Designing a minibinder against a SnoaL-like protein

The target was a SnoaL-like protein from Geodermatophilaceae, possibly one domain of a longer chain. Its binding site combined a helical surface with neighbouring strands and loops.

Target sequence: MTDARTLAERLFEVIDSHRWADVTTVLHLDAEMSSPFGDRLSIAAWLDVNRSFAAACPDGSHTITDVVDAGVRFAIEGIWTGTHTDPMAGPAGVVPPTGRSVVLPFCGIATRRDERILRDRLPRPADDARPARNAARAGSRPVTSTPPPTRSSR

The starting design was a 77-residue helical minibinder: MAKKTFEELKKEAQELIKEIAKLDLAIAFFAFGELMFFTGKFFKQPDPKPTPEDVKKLEELVEKFKKELEELKKEAA

This is the structural model for those sequences.
């Protein structure tokens, strides 16, 4: 049985290498995925979200910082990093590239079946995904800021 | 109508996101996602037409983005 870290690494490798056609080697065909912006996404909708952010930040990368493996269910914490070198485009419009870098912490709880991810959930209090502005002021106008997670869904 | 339309508010939100992105990309990405999911339901469903409640919620989102941008400008000054 594949452990939780290995499943998460496989998913993030597919996302980070932009190998979108390989997603069903990691996601169960019946998967319902989530993103920081919405839950119960079909694989197709989830791919649209991830393609938009991957296209905006071609160097996007997920780093796992912790895993809590509870068997069928597991939790992943990590950090997503990226540089906004390309336009981010979608139903919300187009954001021209800014050249800025971003570091975003993330966490999620997943359910596995048949060595694949069947479902994930991101815990979402109303403002939990946004950095605290007072905490972000250290160093004033940083070119890059270190910490926290990706906005990509898992 | 004296009030802004749904489409005028959406465009205003988009312009605010572009301005936020110049100052804080992480906040801009969250704002983009919020607007994408809020408005995307109207693109993927041929109906419903926005209700007055939908217009009011979008007004609130625009005001949220205005406040975020103003705070970022203070920090950048």
């Amino acid at each position: 049985m594949t452990d939780a870290r290995t499943l998460a690494e496989r998913l993030f490798e597919v996302i980070d290498s932009h190998r979108w056609a390989d997603v069903t080697t990691v996601l169960h065909l019946d998967a319902e995925m989530s993103s920081p912006f919405g839950d119960r996404l079909s694989i197709a909708a989830w791919l649209d979200v991830n393609r938009s952010f991957a296209a905006a930040c071609p160097d996007g990368s997920h780093t796992i910082t912790d895993v809590v493996d509870a068997g069928v269910r597991f939790a992943i914490e990590g950090i997503w990093t990226g540089t906004h070198t390309d336009p981010m485009a979608g139903p919300a419009g187009v954001v021209p590239p800014t050249g800025r870098s971003v570091v975003l912490p993330f966490c999620g709880i997943a359910t596995r079946r048949d060595e694949r991810i069947l479902r994930d959930r991101l815990p979402r209090p109303a403002d939990d995904a946004r950095p605290a502005r007072n905490a972000a002021r250290a160093g004033s106008r940083p070119v890059t800021s270190t910490p926290p997670p990706t906005r990509s869904s898992r | 109508m004296a009030k802004k339309t749904f489409e005028e508010l959406k465009k205003e939100a988009q312009e605010l996101i572009k301005e936020i992105a110049k100052l804080d990309l992480a906040i801009a990405f969250f704002a983009f996602g919020e607007l994408m999911f809020f408005t995307g339901k109207f693109f993927k469903q041929p109906d419903p037409k926005p209700t007055p409640e939908d217009v009011k919620k979008l007004e609130e989102l625009v005001e949220k983005f205005k406040k975020e941008l103003e705070e970022l400008k203070k920090e950048a000054a």

The binder's first helix lay along target A92, G93, P96 and R100. Its second faced target F37, V49, F53, W80 and M88, and its third carried glutamates near target R130 and R133. Every structure and change in binding described here came from a computer model, not an experiment. At each step, a script made one or more swaps in the template, meaning the best design so far.

With F29Y, the template was predicted to remain the better binder. Binder F29, on the second helix, had nestled among target F53, C57, W80, H84 and M88, but the variant could not be placed reliably. Tyrosine adds a hydroxyl, which probably found too little room or no polar partner in this largely hydrophobic pocket.

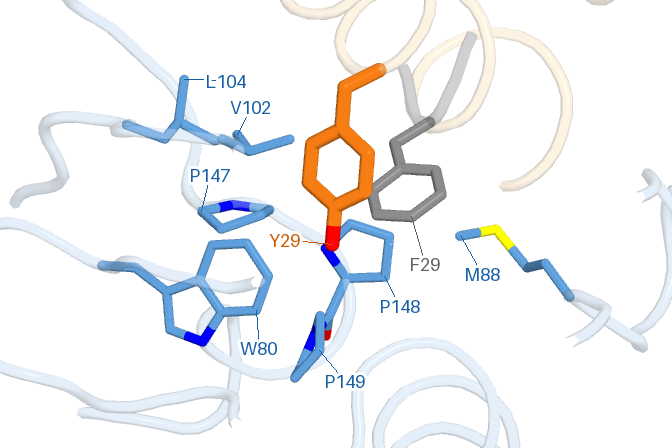
F29Y near target W80, M88, V102 and L104, with the old side chain gray, the new one orange and target residues blue. Here and below, any dashes link polar atoms that lie close in one sampled model; the description keeps to bonds found in a majority of the models.

Following A21Y, predicted binding was reduced. The first-helix alanine had only grazed target V95, T98 and R100, and with tyrosine the docking became uncertain. Light contact need not mean spare space, and the ring may have been too bulky.

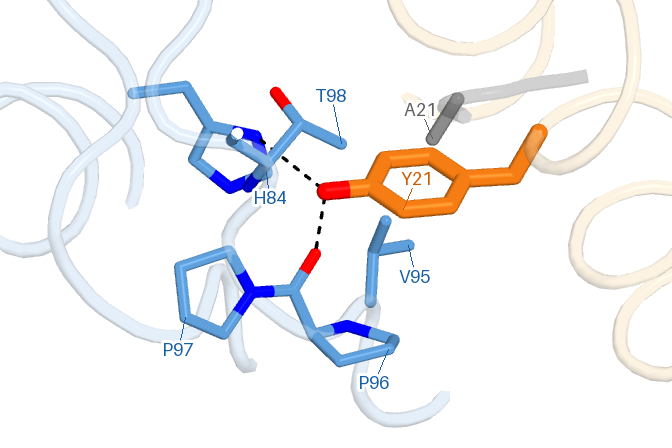
A21Y beside target H84, V95, P96 and T98.

Introduced into the binder, K22Q improved the predicted affinity and was carried forward. Both residues at this first-helix position hydrogen-bonded through the backbone to target R100, so the contacts did not explain the gain. Removing a positive charge near an arginine may have eased repulsion.

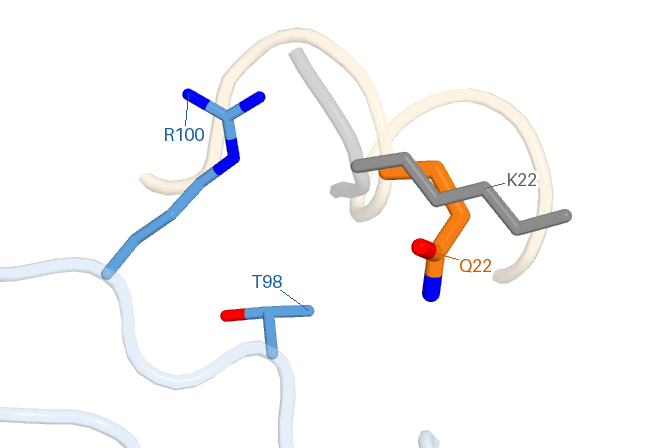
K22Q with target T98 and R100.

Made together, L35K/K41H sharply decreased the binder's predicted affinity. On the second helix, L35 had rested against target A92, while binder K41 had no consistent contact. The variant had no dependable binding mode. Putting a charge at a hydrophobic contact was a plausible cause, but neither swap was tried alone.

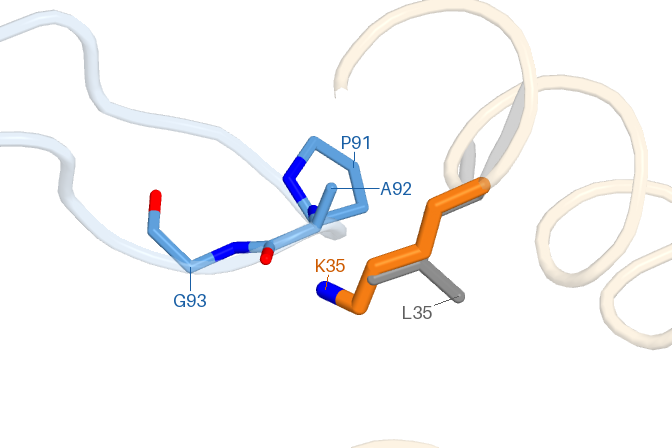
L35K, overlaid on the earlier design's pose, near target P91, A92 and G93.

Predicted affinity after F30E turned out far lower. This second-helix phenylalanine had lain against target P36, F37, T144 and T146, and the model could not settle on a placement with glutamate. A carboxylate is costly to strip of water and probably suited the proline and aromatic ring poorly.

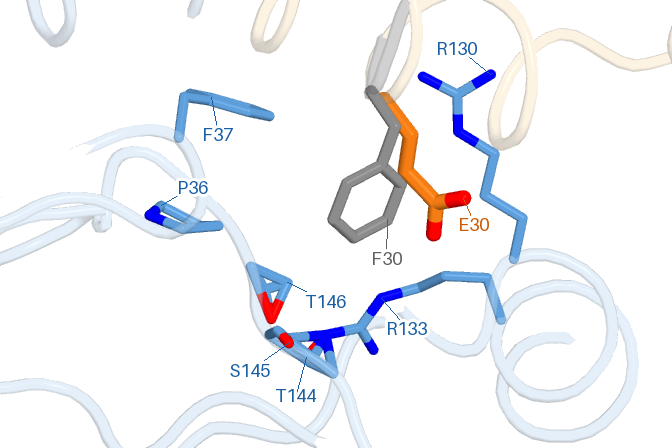
F30E, overlaid on the earlier design's pose, near target P36, F37, T144 and T146.

A21D was a strongly affinity-reducing change in the model. The alanine's light touch on target V95, T98 and R100 again gave way to uncertain docking, even though aspartate might have paired with the arginine. Together with tyrosine, this suggested a snug spot with little tolerance for bulk or buried charge.

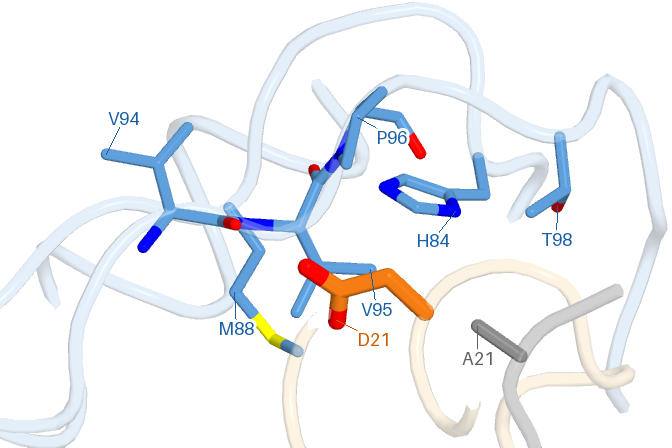
A21D, overlaid on the earlier design's pose, near target H84, M88, V95 and T98.

With L23K, the template was roughly matched in predicted binding and stayed in place. Leucine and lysine alike only brushed target R100 from the first helix. The side chain was probably exposed enough for water to accommodate a charge.

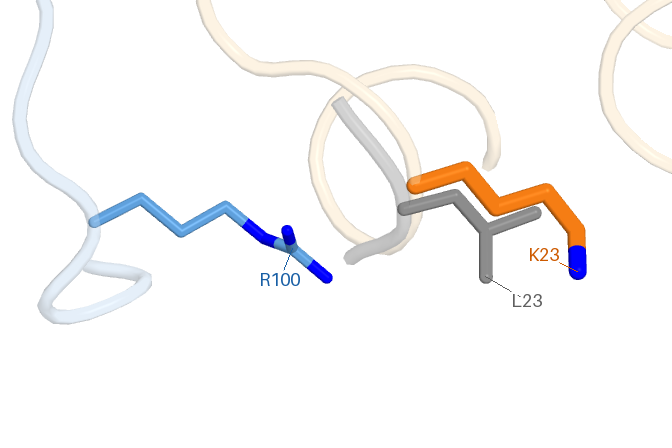
L23K beside target R100.

Following F32L, modelled binding fell steeply. From the second helix, F32 had spread across target M88, A89, A92, G93 and V95, whereas the leucine variant could not be positioned with confidence. Hydrophobicity alone was apparently insufficient, perhaps because a broad, flat ring covers a loop of small residues better than a branched chain can.

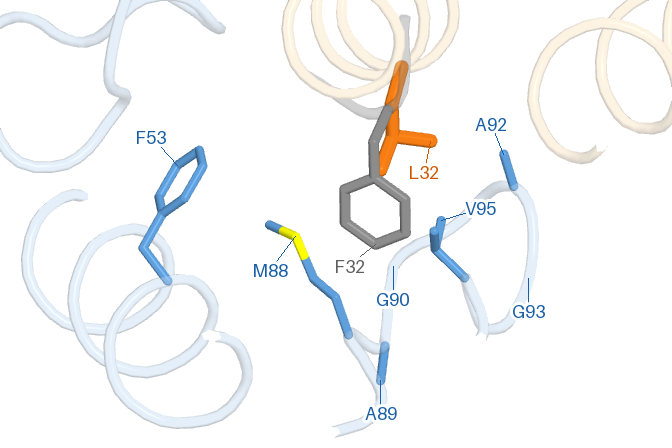
F32L among target F53, M88, A89, A92, G93 and V95.

F30W left the predicted affinity about the same and was not kept. Where phenylalanine had contacted target P36, F37, T144 and T146, tryptophan only skimmed target F37. Losing that packing cost little, which suggested that glutamate's problem had been its charge more than the missing ring.

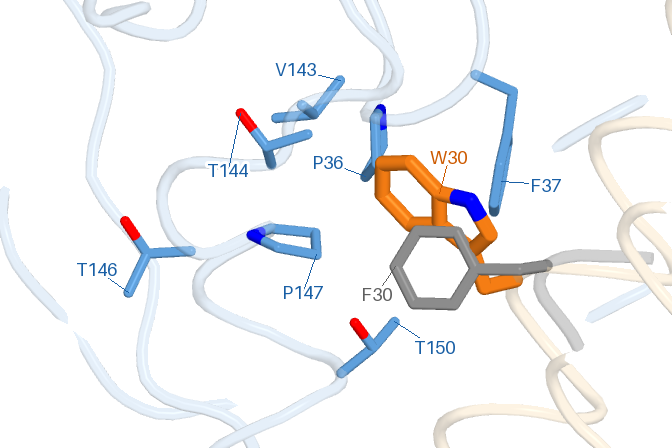
F30W near target P36, F37, T144 and T146.

Within the binder, K18F did not appreciably alter predicted affinity, so the lysine stayed. On the first helix, K18 had touched target P96, and phenylalanine reached V95 as well. Binder I17 also gained contact with target V95, but binder F32 lost target G93. These gains and losses may have cancelled.

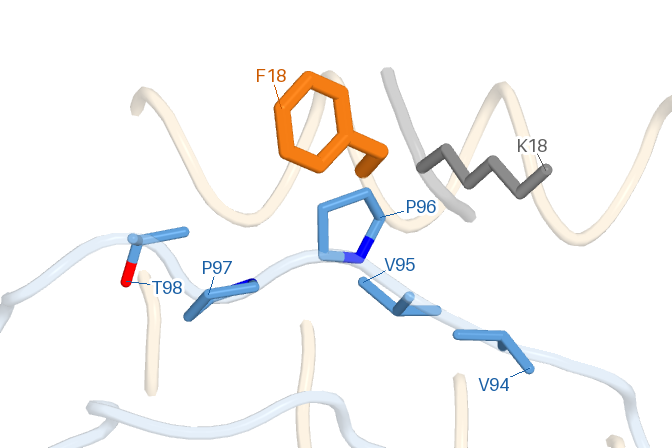
K18F alongside target V94, V95 and P96.

Predicted affinity following F37I was far higher, and this variant became the template. Binder F37, on the second helix, had by then been resting only on target G38. Isoleucine instead engaged target L41, A45 and V49. Its compact, branched shape probably fitted this aliphatic patch better than the rigid ring, the opposite of the preference at binder position 32.

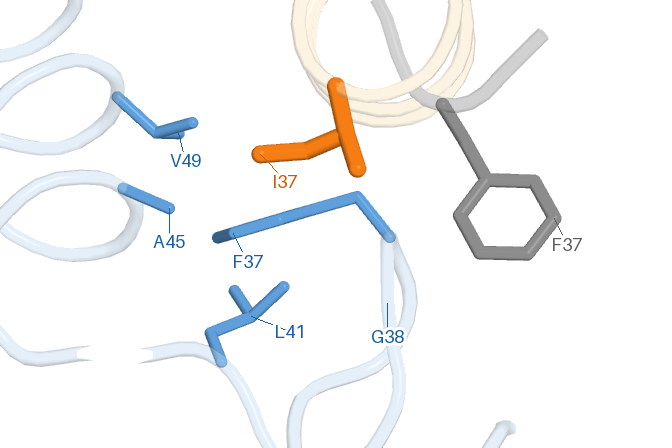
Binder F37I with target F37, G38, L41, A45 and V49.

E34K was predicted to be an affinity-reducing swap. The second-helix glutamate had scarcely met target F37. Lysine lay against that ring but brought its positive charge close to target R124. Elsewhere, binder F29 gained target H84 and binder I37 gained target F37, while binder F30 lost target L104. Repulsion may have outweighed the added packing.

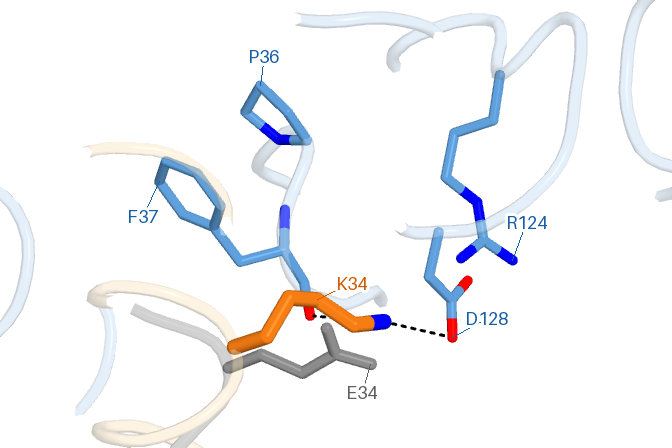
E34K near target P36, F37, R124 and D128.

Against I27S, the template remained the better predicted binder. On the second helix, I27 had leaned on target R130, whereas serine only grazed R133, and binder F30 again lost target L104. An arginine offers a hydrocarbon stem as well as a charge, and serine was probably too short and polar to use it.

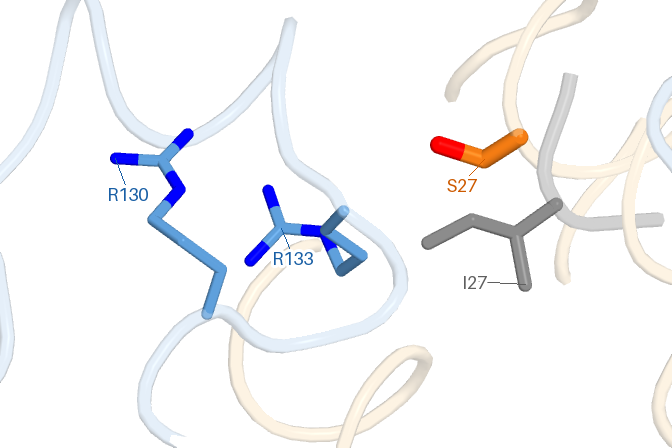
I27S with target R130 and R133.

Following F29M, predicted binding was enhanced, and the swap joined the template. Methionine kept the contacts with target F53, W80 and M88 but dropped C57, and binder E68 lost its salt bridge to target R130. Those losses did not account for an improvement. A flexible, nonpolar chain may simply have fitted the pocket more comfortably than the ring of phenylalanine or tyrosine.

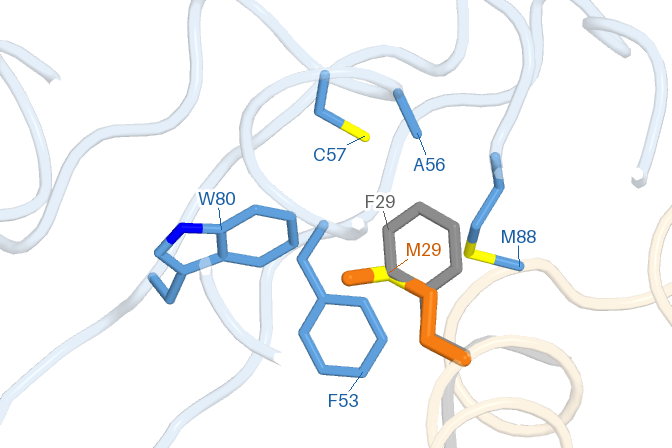
F29M among target F53, A56, C57, W80 and M88.

Introduced together, M29S/E75S severely compromised the predicted affinity and left the binder's placement in doubt. M29 had packed against target F53, W80 and M88, while E75, on the third helix, had made only glancing contact with target R133. Emptying the hydrophobic pocket was the likelier cause, although the swaps were not separated.

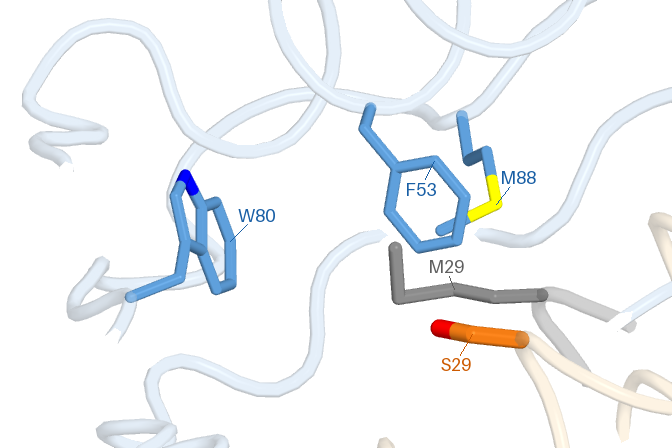
M29S with target F53, W80 and M88.

The paired swaps Q14N/M36F increased the predicted affinity, and both were carried forward. On the first helix, Q14 had touched target A92 and hydrogen-bonded to its backbone. The shorter asparagine bonded to the backbone of V94 instead and lay against target A92 and G93. On the second helix, F36 kept methionine's contacts with target D48, V49, S52 and P91 and added G90.

The whole pose also shifted. Binder I17 gained target V95, F30 gained target F37, and E34 lost target F37. Binder F32 exchanged target A92 and G93 for S52. The new hydrogen bond, the broader ring or the reseating could each have helped, so neither swap could be credited alone.

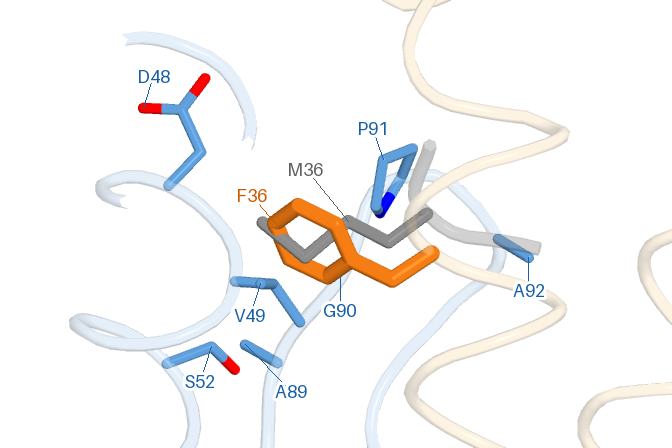
M36F near target D48, V49, S52, G90 and P91.

F30T/E71Q was about affinity-neutral in the model and was not adopted. Binder F30 had touched target P36, F37 and P125, and threonine retained only P36. Position 71, on the third helix, had no lasting contact before or after. Binder E34 regained target F37, while binder F36 lost target S52. As with tryptophan, extensive packing at position 30 appeared dispensable, though the second swap made that reading less certain.

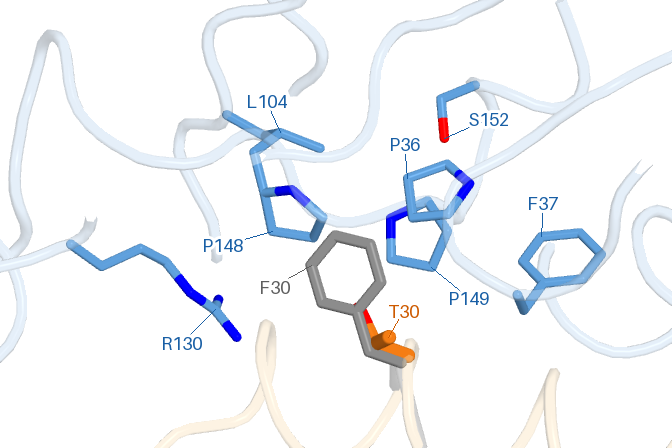
F30T near target P36, F37, L104 and R130.

The best design overall carried Q14N/K22Q/F29M/M36F/F37I. It was predicted to bind far better than the starting design, and its interface was modelled with confidence.

Final sequence: MAKKTFEELKKEANELIKEIAQLDLAIAMFAFGELFIFTGKFFKQPDPKPTPEDVKKLEELVEKFKKELEELKKEAA

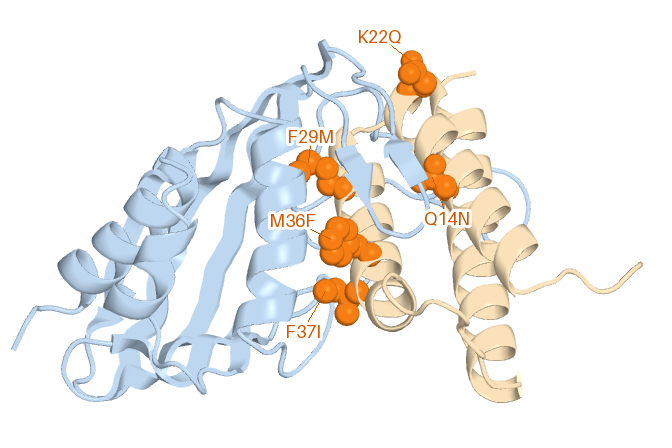
The final complex, with the target pale blue, the binder pale orange and side chains that differ from the start shown as orange spheres.

For this target, the predictions favored an interface carried by the binder's second helix, with each hydrophobic side chain matched to its patch. They preferred flexible methionine at 29 against target F53, W80 and M88, an aromatic ring at 32 over target M88 and A89, and branched isoleucine at 37 against target L41 and V49. Isoleucine at 27 was worth keeping against target R130, as probably was leucine at 35 against target A92. On the first helix, they favored small alanine at 21 and neutral glutamine at 22 near target R100. Asparagine at 14 and phenylalanine at 36 were supported as a pair, while binder positions 18 and 23 tolerated the swaps tried.

The predictions argued against bulk or negative charge at binder position 21, serine at 27, tyrosine and probably serine at 29, and leucine at 32. Position 30 accepted uncharged residues of different sizes but not glutamate. Lysine was best avoided at 34, near target R124, and probably at 35 as well.